# Nanobody substitutions against UPF0235 protein E0L93_07075

The target is UPF0235 protein E0L93_07075 from Rubrobacteraceae.

Target sequence: MIEEGDGVRINLRVSPGAKRTEVKGLYGGDALKLSVAAPPVGGRANDEIRRFLARSAGVPVSRVEIVRGGSGRSKQVAIRGIGARAVREALGP

Starting nanobody, numbered sequentially along the chain: QVQLVESGGGLVQAEGSLRLSCLVSGDVFDLFNIGWYRQAPGKQREFVARIGYADRLTYADSVRGRFTISKDNSKKTLYLQMGSLQPEDTAVYYCRLIAGGAYWGQGTQVTVSS

Every structure and outcome here is a computed prediction, with no affinity measurement behind it.

## Round 1: N33H, Y53R, G100L

The binder's Tyr53, in CDR2, lies against target Thr21, Glu48, Arg51, Phe52 and Arg55 and hydrogen-bonds to Glu48. Its Asn33, in CDR1, hydrogen-bonds to the target backbone at Ser56, and its Gly100, in CDR3, pairs backbone to backbone with target Ala57 and Gly58.

The variant underperforms the starting design in silico. It docks differently: His33 and Arg53 reach the target backbone around Gly92, while Leu100 meets target Ser56, Ala57 and Val87. These contacts apparently fail to make up for those lost, and the start remains the incumbent.

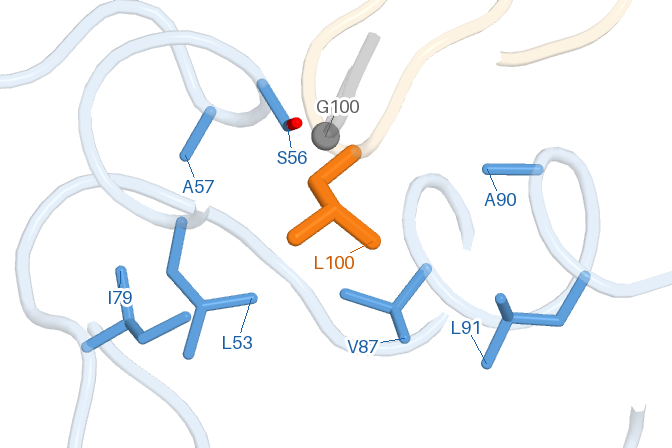
G100L near target Ser56, Ala57 and Val87, with the old binder laid onto the new pose (old side chain gray, new orange, target blue). Each close-up shows one of several predicted models, with close polar atoms joined by dashes; the text follows the consensus of the predictions, so the two can differ.

## Round 2: R56Y

Binder Arg56, in CDR2, forms a salt bridge with target Glu22 but sits near the like charge of target Arg20. Tyrosine here underperforms in silico. It rests against Arg20 and hydrogen-bonds to it, which in this background probably does not repay the lost salt bridge.

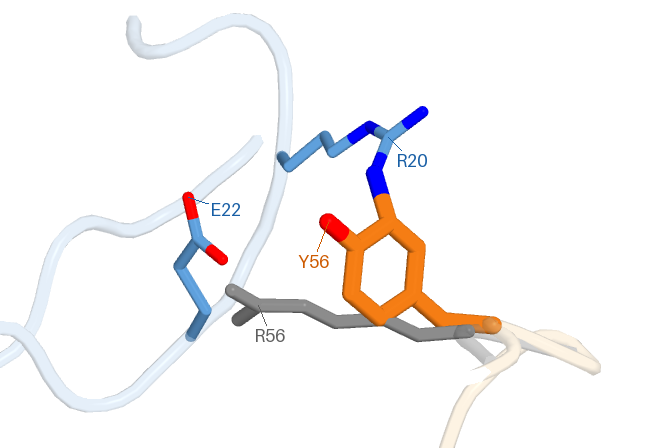
R56Y beside target Arg20 and Glu22.

## Round 3: N33F, I98Y, A99H

Binder Asn33 holds the target's Ser56 backbone. In CDR3, Ile98 sits against target Ala57 and Ala90, and Ala99 grazes target Ala57 and Gly58. In silico, this combination underperforms badly. No reliable pose emerges; three rings may be too bulky for a close approach to small residues and backbone.

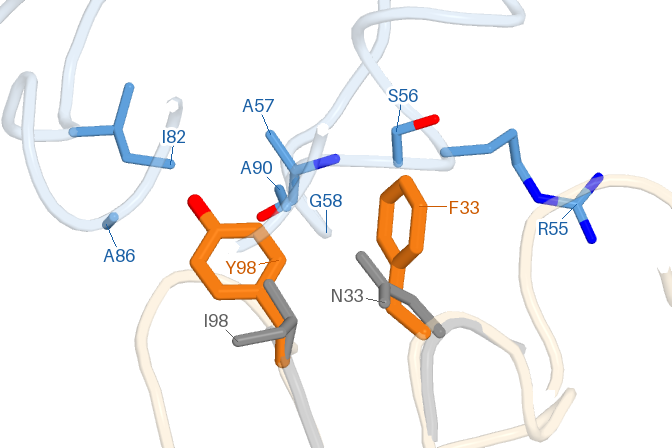
I98Y and N33F, laid onto the incumbent's pose, near target Ser56, Ala57 and Ala90.

## Round 4: A99L

Only binder Ala99 changes, with its marginal contact to target Ala57 and Gly58. The leucine variant underperforms the incumbent in silico. Its placement is uncertain, so contacts cannot explain the loss.

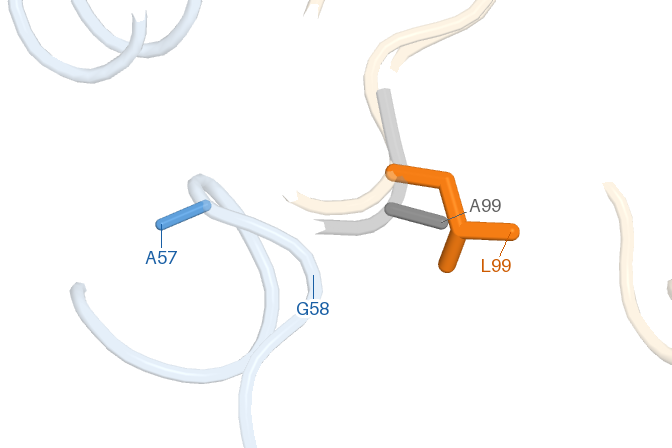
A99L beside target Ala57 and Gly58.

## Round 5: R50K, Y53I, G100T

Binder Arg50, in CDR2, just brushes target Gly92 and Pro93. Tyr53 covers the target helix around Phe52, and Gly100 pairs with the target backbone. Replacing all three underperforms by a wide margin in silico. The complex is poorly defined, perhaps because branched isoleucine cannot mimic a flat ring, or because threonine restricts a backbone that needs glycine's freedom.

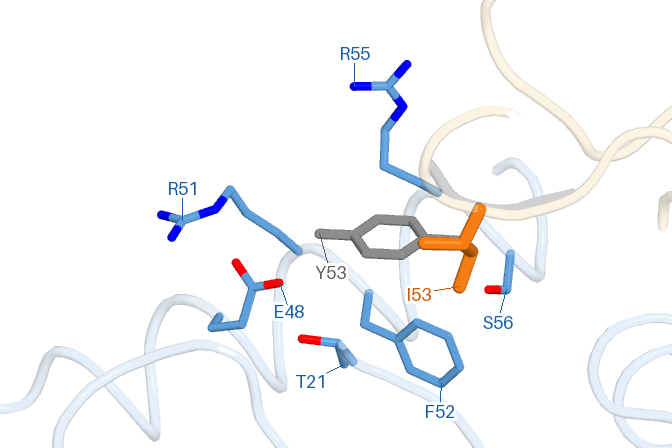
Y53I, laid onto the incumbent's pose, near target Glu48, Phe52 and Arg55.

## Round 6: N33L, R50K, Y53A

The binder's Asn33 and Tyr53 hydrogen-bond to target Ser56 and Glu48 respectively, while its Arg50 hardly reaches the target. This variant heavily underperforms in silico and finds no convincing pose. Neither leucine nor alanine can make those side-chain hydrogen bonds, and alanine also gives up the ring's surface, so several losses may add up.

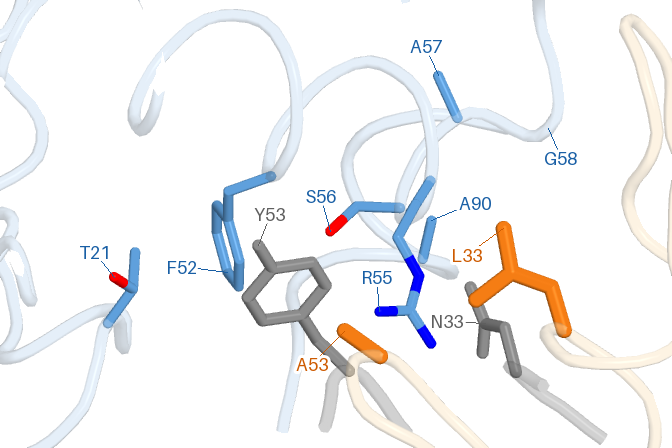
Y53A and N33L with target Phe52, Arg55 and Ser56.

## Round 7: Y53R, A99N, G100R

Binder Tyr53 lies against target Arg51 and Arg55, while Ala99 and Gly100 face target Ala57 and Gly58. The result underperforms severely in silico, with no dependable docking. Adding two positive charges near an arginine-bearing target helix is a plausible liability.

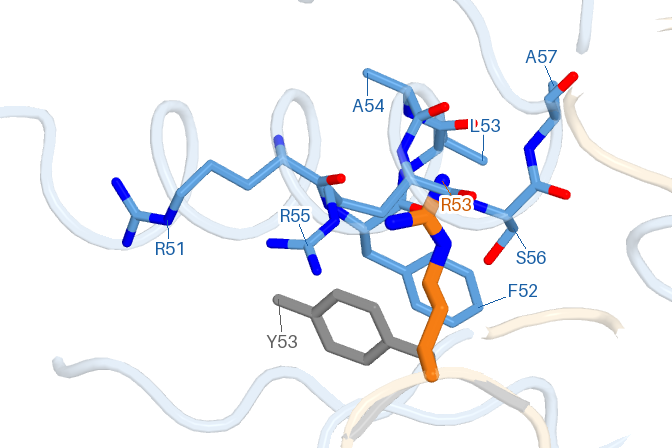
Y53R, laid onto the incumbent's pose, near target Arg51, Phe52 and Arg55.

## Round 8: Y53H

This substitution isolates binder Tyr53, with its broad packing and its hydrogen bond to target Glu48. Histidine greatly underperforms tyrosine in silico, and the binder can no longer be placed with confidence. An aromatic, polar side chain is apparently not enough: the site probably needs tyrosine's larger ring, the reach of its hydroxyl, or both.

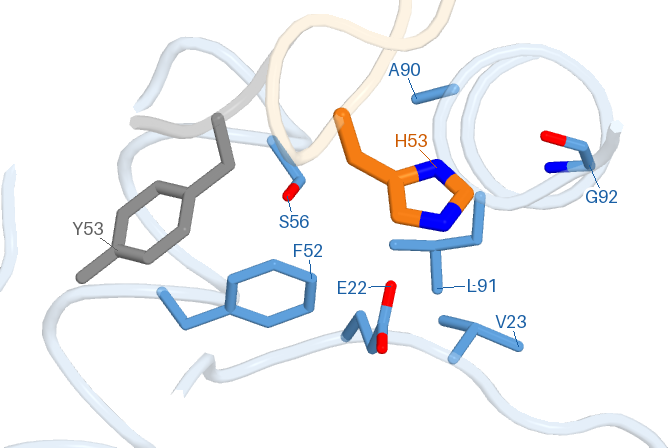
Y53H with target Glu22, Phe52 and Ser56.

## Round 9: R50H, A99K

Both binder residues make only glancing contacts, Arg50 with target Gly92 and Pro93, and Ala99 with target Ala57 and Gly58. In silico the pair underperforms sharply. There is no trustworthy pose, and the faint original contacts do not explain so large a drop.

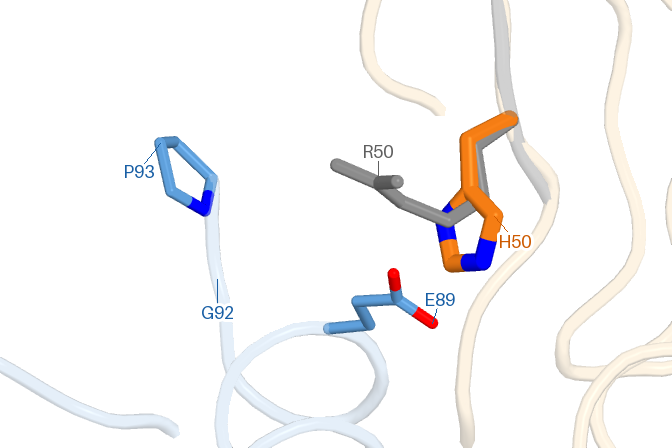
R50H, laid onto the incumbent's pose, near target Glu89, Gly92 and Pro93.

## Round 10: R50P, I98E

Binder Arg50 skims the target's C-terminus, and Ile98 covers target Ala57 and Ala90. The variant substantially underperforms in silico, leaving the docking unresolved. Proline may distort the binder's strand, while glutamate would put a charge on a nonpolar patch near target Glu89.

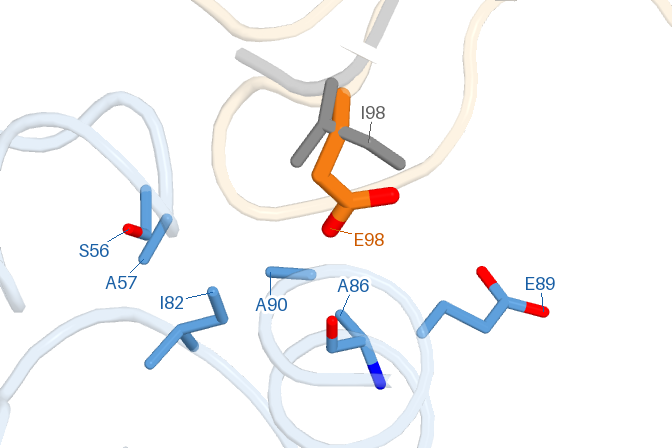
I98E, laid onto the incumbent's pose, near target Ala57, Glu89 and Ala90.

## Round 11: Y53L, A99H, G100M

Binder Tyr53 bonds to target Glu48, and Ala99 and Gly100 run alongside target Ala57 and Gly58. This set also underperforms markedly in silico, without a credible pose. Leucine lacks both ring and hydroxyl, and the larger CDR3 residues may disturb the backbone pairing.

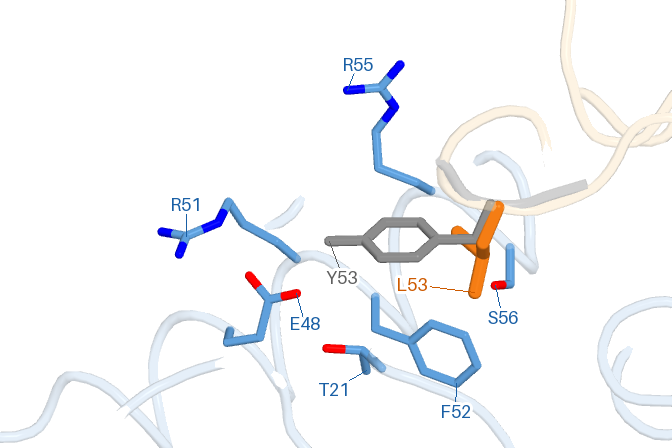
Y53L, laid onto the incumbent's pose, near target Glu48, Phe52 and Arg55.

## Round 12: F32E, A99I

Binder Phe32, in CDR1, leans on target Arg55, and Ala99 lightly meets target Ala57 and Gly58. Together the substitutions underperform by a long way in silico. Glutamate might seem a natural partner for Arg55, but no reliable pose supports that pairing, and either change could be responsible.

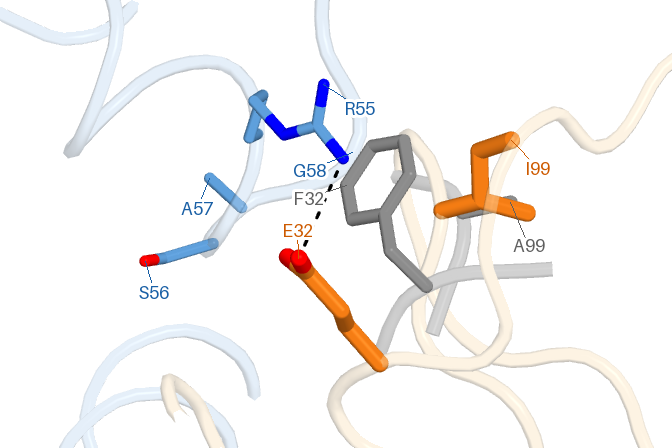
F32E and A99I with target Arg55, Ala57 and Gly58.

## Round 13: N33A, R50T, Y53T

The binder's Asn33 bonds to target Ser56, its Arg50 grazes target Pro93, and its Tyr53 spans the helix around target Phe52. Shortening all three underperforms steeply in silico. The binding mode is uncertain, probably because too much packing and hydrogen bonding has gone. The starting design is still the incumbent.

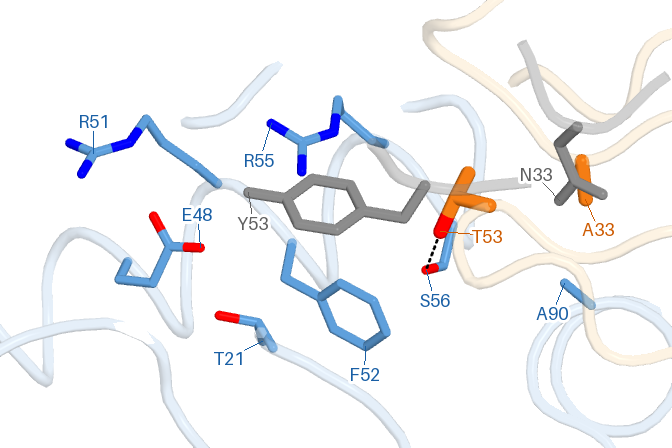
Y53T and N33A with target Glu48, Phe52 and Ser56.

## Round 14: F32H

The ring of binder Phe32 rests on target Arg55. Histidine outperforms it in silico, and this variant becomes the incumbent. His32 keeps the Arg55 contact, and binder Arg56 now also lies against target Arg20. A smaller, more polar ring may suit this charged surface, though the contacts change too little to settle the reason.

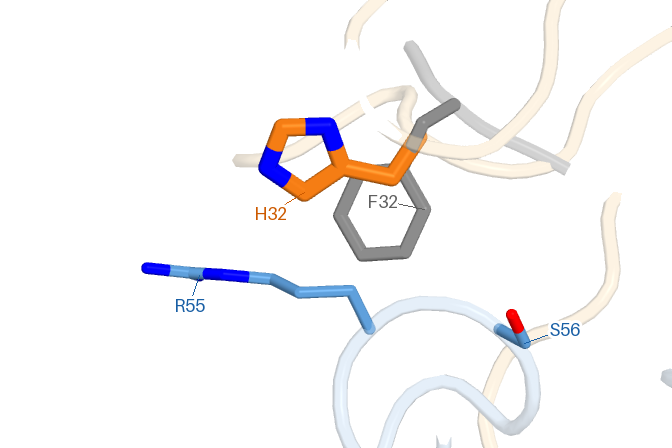
F32H beside target Arg55 and Ser56.

## Round 15: H32N, R56Y, A99L

Binder His32 touches target Arg55, Arg56 contacts target Arg20 and forms its salt bridge with Glu22, and Ala99 skims target Ala57 and Gly58. In silico the trio outperforms the incumbent, and all three are carried forward.

Asn32 hydrogen-bonds to the target's Arg55 backbone, Tyr56 lies against target Arg20 without charge repulsion, and Leu99 covers target Gly58. R56Y and A99L each lost ground alone in the starting design, so either Asn32 outweighs their cost or their value depends on context.

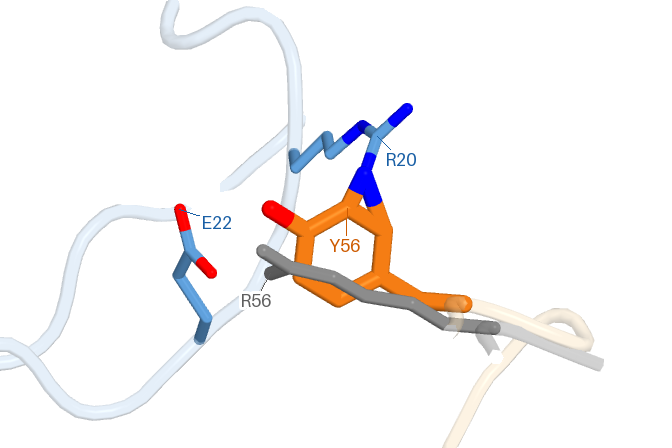
R56Y with target Arg20 and Glu22.

## Round 16: F29L, A102I

Binder Phe29, in CDR1, has no consistent target contact, and Ala102, in CDR3, only just reaches target Glu89. The pair outperforms the incumbent in silico and is kept.

Ile102 settles against Arg85, Ala86 and Glu89 on a target helix, and binder Arg96 gains a salt bridge to that glutamate. Leu29 still makes no steady contact. The added packing and charge pairing are a plausible explanation, although neither substitution is tested alone.

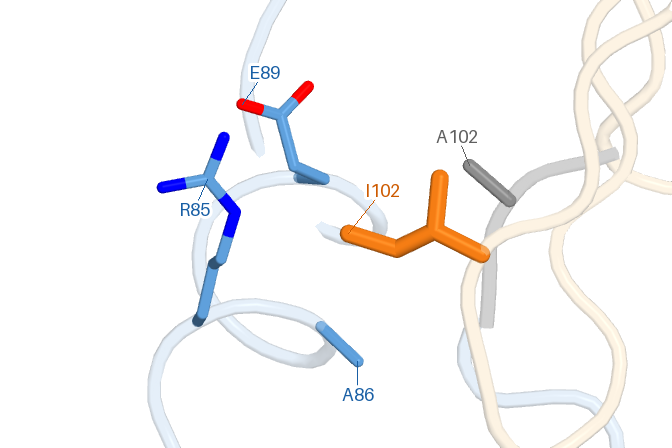
A102I beside target Arg85, Ala86 and Glu89.

## The design carrying F29L, F32N, R56Y, A99L and A102I

This incumbent is the best design overall. It far outperforms the start in silico, and its interface is predicted with confidence.

Final sequence: QVQLVESGGGLVQAEGSLRLSCLVSGDVLDLNNIGWYRQAPGKQREFVARIGYADYLTYADSVRGRFTISKDNSKKTLYLQMGSLQPEDTAVYYCRLILGGIYWGQGTQVTVSS

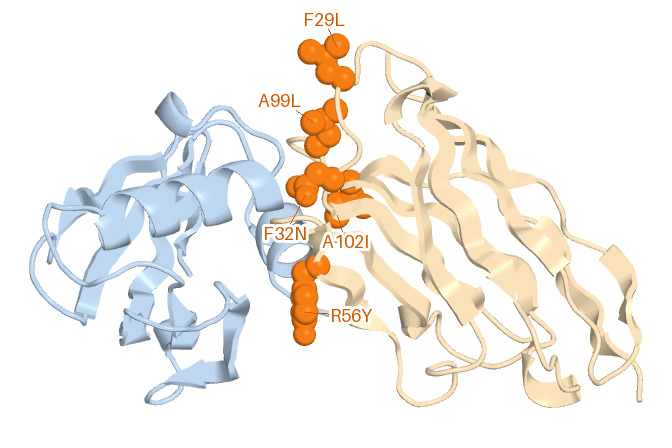
The final complex, with the target pale blue, the binder pale orange and side chains that differ from the start as orange spheres.

## What this target wants from a binder

The predictions favor tyrosine at binder position 53, spread over the target helix from Glu48 to Arg55. Every variant replacing it does worse, including histidine alone. The best designs also keep binder Asn33 and Gly100 for hydrogen bonds to target backbone, Ile98 for nonpolar contact with target Ala57 and Ala90, and Arg50, which ends up bonding to the backbone of target Gly92. These four change only in combinations, so their individual importance is less certain.

Around that core, the predictions favor a neutral polar residue at binder position 32, next to target Arg55, and a design with a larger aliphatic residue at 102. Binder Asp30 and Arg96 complement the charges of target Arg55 and Glu89, and framework Phe47 covers target Pro93. Binder Tyr56 and Leu99 are supported only together and alongside Asn32.

The predictions disfavor combinations that crowd binder positions 33, 98 and 100 with bulk, or add charge at 98 to 100, where the target offers mostly alanine, glycine and backbone.